The target is a DUF302 domain-containing protein from a Gammaproteobacteria bacterium, and the sequence modelled may be a single domain of it. DUF302 denotes a domain of unknown function.

Target sequence: MKRSGKRVLGILTSLLMTMLFSNAAWSAAAPNDLFMLSQSSKSMAEVVSAVKFFVDEENWVYLGDFKVKKGKVILVKFCVKAAGKKAWKAGLKVSAMLPCGNMGVYRKNGKTEISLLNPYYMNTLYPNPDLKAAADLLMPLYKEMMTSVVK

The starting binder is a 92-residue helical minibinder.

Starting design: QRRRRRRRLRRLLRRRLRRVREVAAEHPEEYSPSDIATAKSVMEQLFEAAAYGGDFEPVYKAAQATPGSSFAKIMVDAAYQFLLRLRRRRRQ

The site on the target centres on a helix carrying Ala45, Glu46, Ser49, Ala50, Lys52, Phe53 and Phe54. The loop that follows is strongly acidic, with Asp56, Glu57 and Glu58 in a row, and it leads into a strand with Trp60 and Tyr62. Glu144 and Ser148, on a separate helix, complete the surface. The binder meets this site with its first and fourth helices. Helix 1 brings a row of arginines to the acidic loop, and helix 4 lays a mostly nonpolar face against Phe53, with further arginines towards its end.

Structures and outcomes alike are computed: a structure prediction model, not a laboratory assay, decides how each variant is judged. Each variant is compared with the parent, meaning the best design so far.

## Variant 1: F82L

Phe82 sits on the binder's helix 4, where its aromatic ring rests against the target's Glu57. The swap replaces it with leucine, which is smaller and not aromatic.

The effect on predicted target engagement is a large improvement relative to the parent, and F82L is carried forward. Leu82 still contacts Glu57. On helix 1, Arg8 now forms a salt bridge with Glu58, and Leu12 packs against the same residue. A smaller side chain at 82 may let the helices settle closer to the acidic loop, though the contacts do not prove it.

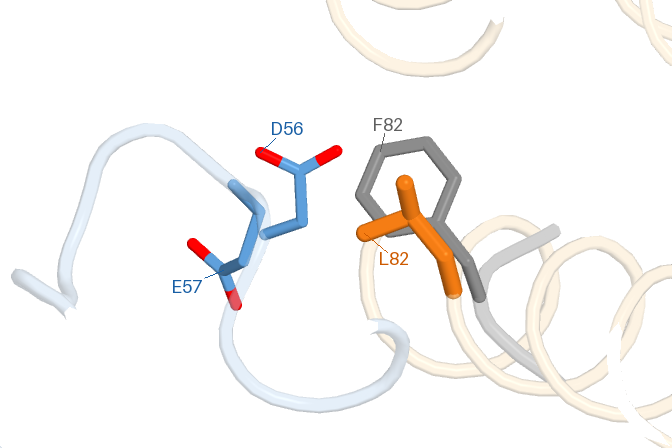
Close-up of F82L with target residues Asp56 and Glu57; the old side chain is gray, the new one orange and the target's residues blue. Each close-up shows one of several predicted models, with close polar atoms joined by dashes; some don't hold up in repeat predictions, and the text doesn't count them.

## Variant 2: R16L + M75F

Arg16, on helix 1, pairs its charge with the target's Asp56, hydrogen-bonds to the backbone of Phe53 and Asp56, and packs against the Phe53 ring. Met75, on helix 4, also lies on Phe53. The swaps put leucine at 16 and phenylalanine at 75.

The predicted consequence is severely weakened binding, and the parent stays. The model no longer places either new side chain reliably against the target. Leucine cannot pair with Asp56, which probably contributes, but the two swaps are not separated here.

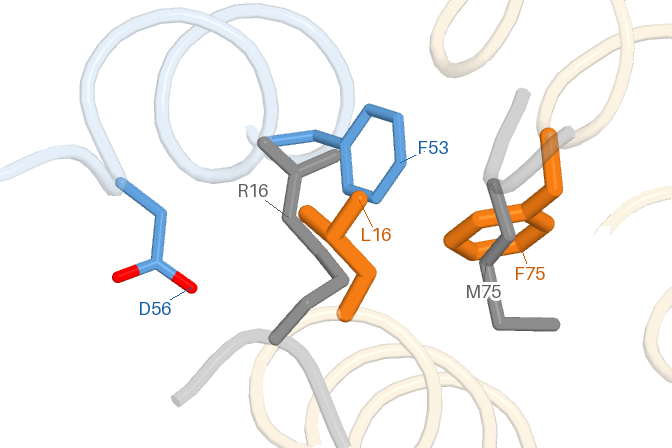
Close-up of R16L and M75F with target residues Phe53 and Asp56.

## Variant 3: V20L

Val20 is a helix 1 residue that packs against the target's Phe53. Leucine keeps the nonpolar character and adds a little bulk.

The predicted effect on binding is unfavorable, plainly though not drastically, and the parent is kept. Leu20 has only slight contact with Phe53, and the neighbouring Arg19 loses its hydrogen bond to the backbone of Lys52. Since polarity is unchanged, the likelier problem is size: the longer side chain seems to fit less well here.

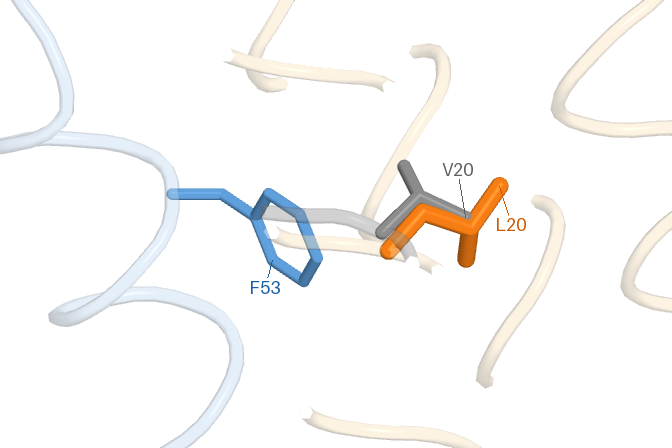
Close-up of V20L with target residue Phe53.

## Variant 4: R15L + R89E

Arg15, on helix 1, forms a salt bridge with the target's Asp56, hydrogen-bonds to the backbone of Glu57 and packs against both residues. Arg89, near the end of helix 4, forms a salt bridge with Glu57. One swap removes a positive charge and the other reverses one.

In the computational screen, the pair is predicted to weaken binding by a large margin, so the parent remains. Leu15 only grazes Asp56, and Glu89 has no stable partner. Arg11 gains a salt bridge with Glu58 and Leu12 reaches Glu57, but Arg19 loses its hydrogen bond to the Lys52 backbone. Less positive charge facing an acidic loop is a plausible cause, with the share of each swap unknown.

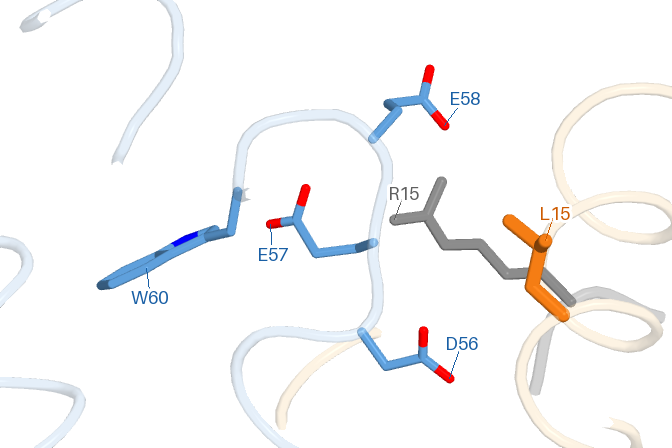
Close-up of R15L with target residues Asp56, Glu57, Glu58 and Trp60.

## Variant 5: A78L

Ala78 lies on helix 4 and makes a small contact with the target's Phe53. Leucine offers a much larger nonpolar surface at the same place.

Predicted engagement is greatly reduced relative to the parent, which is retained. This happens even though Leu78 touches Ala50, Phe53 and Phe54, Arg11 gains a salt bridge with Glu58, and His27 reaches Ala45. The one listed loss is Arg19's hydrogen bond to the Lys52 backbone. The contacts do not explain so large a drop; crowding by the added bulk is possible.

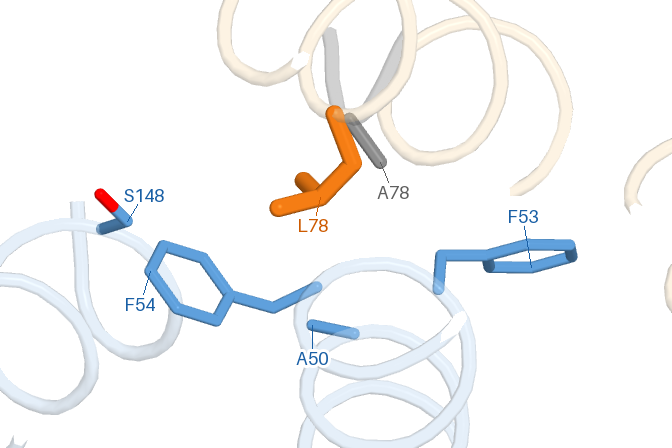
Close-up of A78L with target residues Ala50, Phe53, Phe54 and Ser148.

## Variant 6: R19V + S70A + F71V

Arg19, on helix 1, hydrogen-bonds to the backbone of the target's Lys52 and packs against Phe53 and Asp56. On helix 4, Ser70 hydrogen-bonds to Glu46, and Phe71 packs against Ala45 and Glu46. All three swaps shorten the side chain, and two remove a polar group.

The predicted consequence is weaker binding, a plain loss, and the parent stands. Val19 keeps its packing but not the hydrogen bond, Ala70 hardly meets Glu46, and Val71 keeps Glu46 while losing Ala45. Arg15 also gives up its hydrogen bond to the Glu57 backbone. The loss of polar contacts fits the result, without showing which swap matters most.

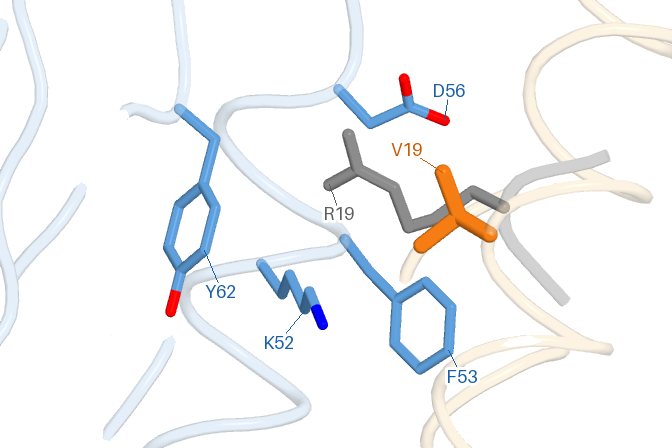
Close-up of R19V with target residues Lys52, Phe53, Asp56 and Tyr62.

## Variant 7: R15S + R16K + A78L

This variant changes both helix 1 arginines that form salt bridges with the target's Asp56, and it returns to leucine at 78, where alanine touches Phe53. Serine at 15 is short and uncharged; lysine at 16 keeps the positive charge.

The predicted effect is strongly unfavorable, and the parent is unchanged. None of the three new side chains is placed with confidence. A78L alone is already predicted to be harmful in this parent, so the result cannot be charged to the arginines. It does show that keeping a positive charge at 16 is not enough to rescue this combination.

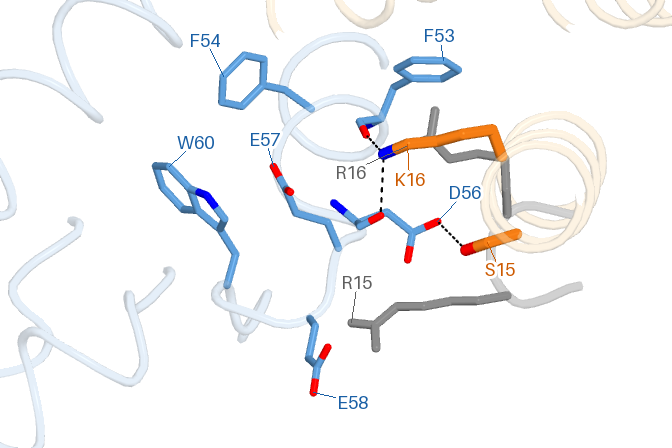
Close-up of R16K and R15S with target residues Phe53, Phe54, Asp56, Glu57, Glu58 and Trp60.

## Variant 8: R8H + A78M + R89H

Arg8, at the start of helix 1, packs against the target's Glu58 and forms a salt bridge with it. Arg89 forms one with Glu57, and Ala78 touches Phe53. Histidine replaces both arginines, and methionine replaces the alanine.

In the computational screen, this variant is predicted to leave binding about unchanged, and the parent is kept. His8 makes only slight contact with Glu58, and His89 has no lasting partner. Met78, however, packs against Ala50, Phe53, Phe54 and Ser148. The new nonpolar contact may offset the lost charge pairs, although the swaps are not tested separately.

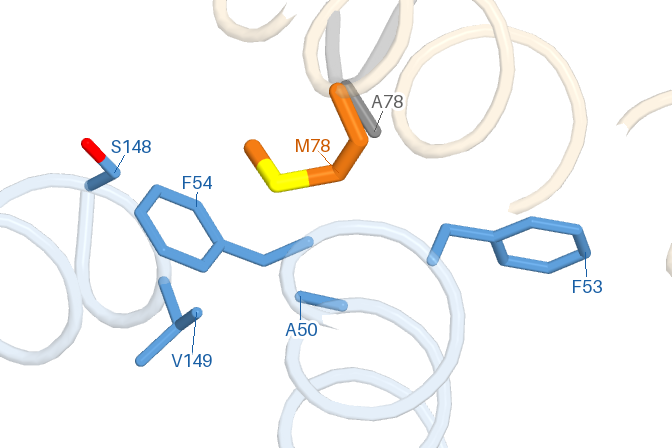
Close-up of A78M with target residues Ala50, Phe53, Phe54, Ser148 and Val149.

## Variant 9: R8G + R16L

Arg8 again gives up its place beside the target's Glu58, this time to glycine, which has no side chain. Arg16, with its salt bridge to Asp56 and its hydrogen bonds to the backbone of Phe53 and Asp56, again becomes leucine.

Predicted engagement falls far below that of the parent, which remains in place. Neither new residue has a dependable position at the interface. Two positive charges facing acidic residues are gone, a likely contributor, but the swaps are made together.

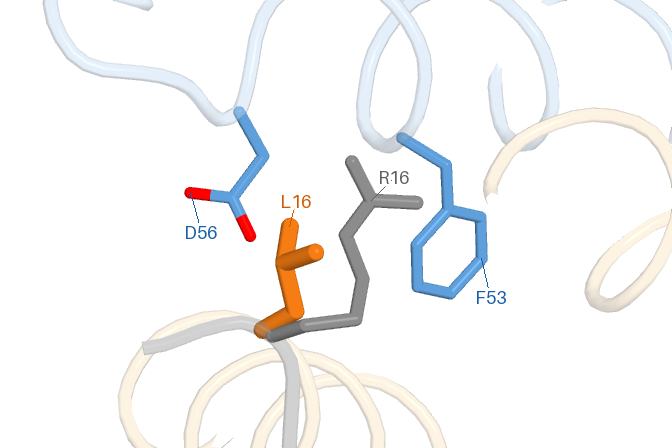
Close-up of R16L, laid onto the earlier design's pose, with target residues Phe53 and Asp56.

## Variant 10: E30L + M43I

Glu30 sits in a binder loop and only skims the target's Ala45. Met43, on helix 2, has no stable contact with the target. Both become branched nonpolar residues.

The predicted consequence is stronger binding, a plain gain, and both swaps are carried forward. Leu30 makes light contact with Ala45 and Glu46, while Ile43 still touches nothing on the target. Elsewhere, Arg11 pairs with Glu58, Val23 packs against Lys52 and His27 against Ala45, but Ser70 and Phe71 lose their contacts with Ala45 and Glu46. Removing a negative charge close to Glu46 may help; the role of M43I is unexplained.

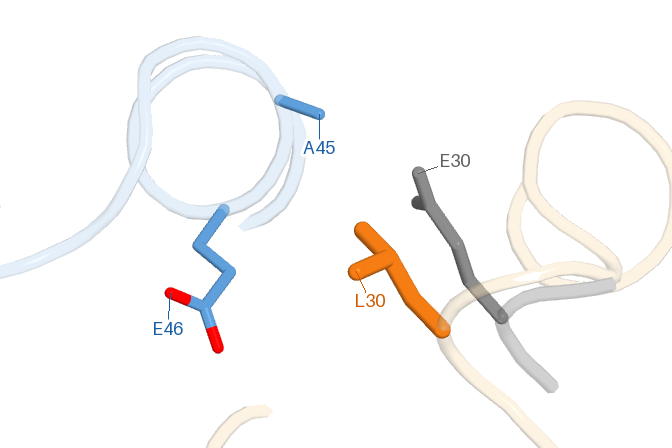
Close-up of E30L with target residues Ala45 and Glu46.

## Variant 11: R85E

Arg85, on helix 4, hydrogen-bonds to the backbone of the target's Phe54 and packs against Phe54 and Glu144. The swap reverses its charge.

The predicted effect on binding is highly unfavorable, and the parent is retained. Glu85 is not placed reliably. As a single swap, the result belongs to this position alone. Repulsion between the new glutamate and the target's acidic Glu144 is the probable reason.

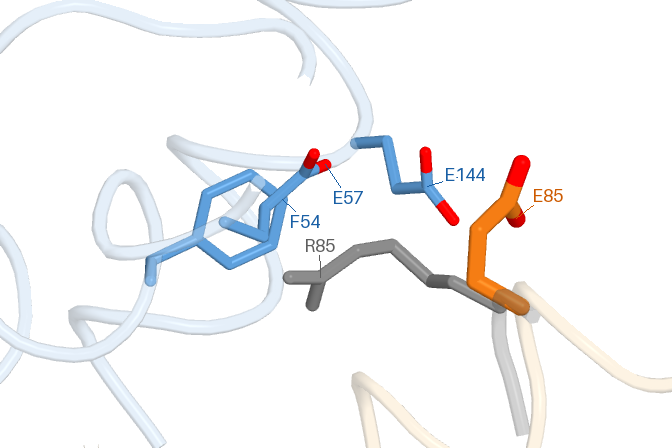
Close-up of R85E, laid onto the earlier design's pose, with target residues Phe54, Glu57 and Glu144.

## Variant 12: E29K + M75A + A78L

Glu29 is a loop residue without a steady target contact. Met75 and Ala78, close together on helix 4, both pack against the target's Phe53. The swaps reverse the charge at 29, shrink residue 75 and enlarge residue 78.

In the computational screen, the combination is predicted to strengthen binding, a plain gain, and it becomes the new parent. Ala75 keeps its contact with Phe53, and Leu78 spreads over Ala50, Phe53 and Phe54. Ser70 hydrogen-bonds to Glu46, Phe71 packs against Phe53, and Arg85 forms a salt bridge with Glu57. The smaller Ala75 may make room for Leu78, but E29K and the altered parent could also account for the difference from A78L alone.

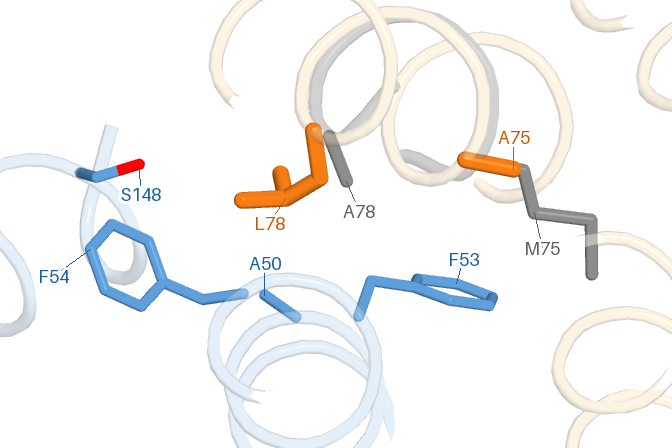
Close-up of A78L and M75A with target residues Ala50, Phe53, Phe54 and Ser148.

## Variant 13: R8Y + R16H + I74H

Arg8 pairs with the target's Glu58, and Arg16 with Asp56. Ile74, on helix 4, packs against Lys42, Glu46, Ala50 and Phe53. Tyrosine replaces the first, histidine the other two.

Predicted engagement is much poorer than the parent's, and the parent stays. None of the new side chains finds a dependable place. Weaker charge at 8 and 16 and a more polar residue at 74 would each be expected to hurt, but their shares cannot be told apart.

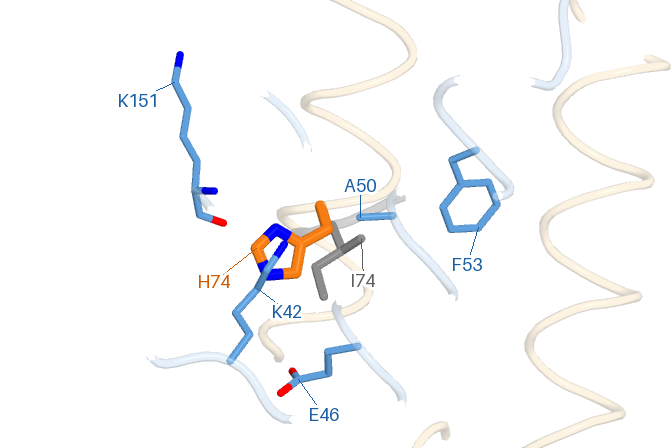
Close-up of I74H with target residues Lys42, Glu46, Ala50, Phe53 and Lys151.

## Variant 14: R19W

Arg19 forms a salt bridge with the target's Asp56, hydrogen-bonds to the backbone of Lys52 and packs against Lys52, Phe53 and Asp56. Tryptophan is large and aromatic but uncharged.

The predicted consequence is a large weakening of binding, and the parent is kept. Trp19 has no reliable position against the target. With only this residue changed, the lost charge, the added bulk or both are likely causes.

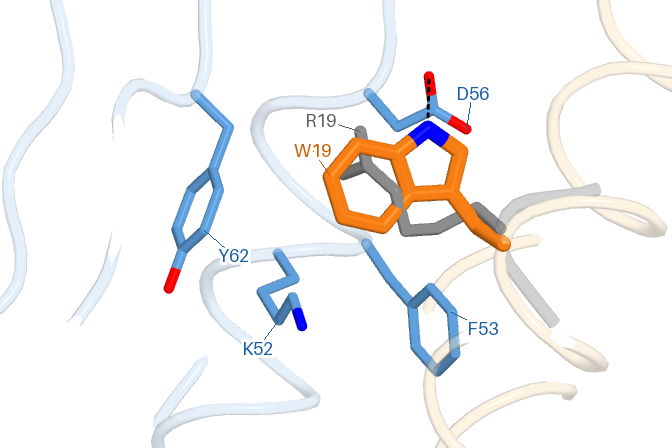
Close-up of R19W with target residues Lys52, Phe53, Asp56 and Tyr62.

## Variant 15: R8L + R15Y + R88A

Three arginines are replaced: Arg8, paired with the target's Glu58; Arg15, paired with Asp56 and hydrogen-bonded to the Glu57 backbone; and Arg88, on helix 4, paired with Glu144.

The predicted effect is strongly unfavorable, and the parent is unchanged. Leu8 still packs against Glu58, and Tyr15 against Glu57 and Glu58, but Ala88 touches nothing steadily. Arg18 and Arg19 form salt bridges with Glu57, while Arg16 loses its salt bridge with Asp56 and its packing on Phe53. Packing without charge seems a poor substitute here, though no single swap can be blamed.

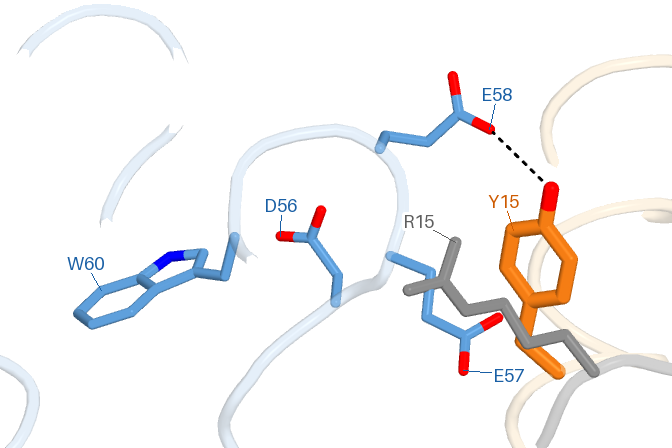
Close-up of R15Y with target residues Asp56, Glu57, Glu58 and Trp60.

## The final design

The best design overall is the parent set by E29K + M75A + A78L, which also carries F82L, E30L and M43I. It is predicted to be far better than the starting design.

Final design: QRRRRRRRLRRLLRRRLRRVREVAAEHPKLYSPSDIATAKSVIEQLFEAAAYGGDFEPVYKAAQATPGSSFAKIAVDLAYQLLLRLRRRRRQ

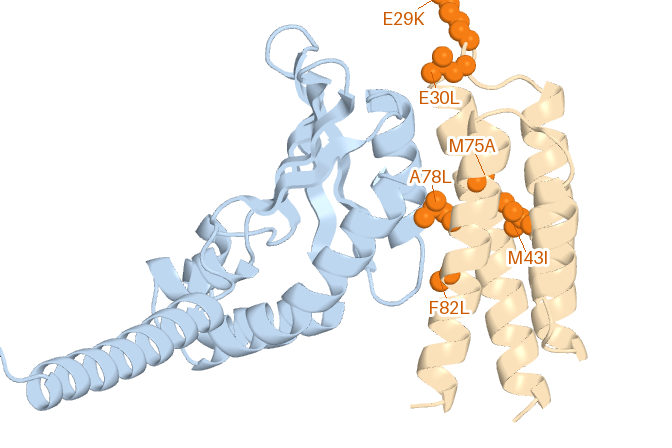
The whole final complex, with the target pale blue, the binder pale orange and the side chains that differ from the start shown as orange spheres.

## What this target wants from a binder

The predictions favor a positively charged helix 1 against the acidic loop. Arg15, Arg16 and Arg19 meet Asp56 and its neighbours, and no replacement tried at these positions keeps pace with the parent. The evidence is firmest for Arg19, where tryptophan fails alone; at 15 and 16 other swaps always come along. Even lysine at 16 appears only in a failing combination. Arg8 looks more tolerant, since histidine there belongs to a variant predicted to hold level.

On helix 4, Arg85 should stay positive near Glu57 and Glu144. Arg88 and Arg89 also pair with these acids, but their individual worth is unsettled.

Around Phe53, the binder needs nonpolar side chains of the right size. Valine suits position 20 better than leucine, and leucine suits 82 better than phenylalanine. Position 78 depends on its surroundings: leucine fails alone but belongs to the best design alongside Ala75. Ile74 is best left nonpolar, though its one replacement is tested only in company.

What to avoid is negative charge facing the acidic residues, lost arginines on helix 1, and added bulk near Phe53 without room for it.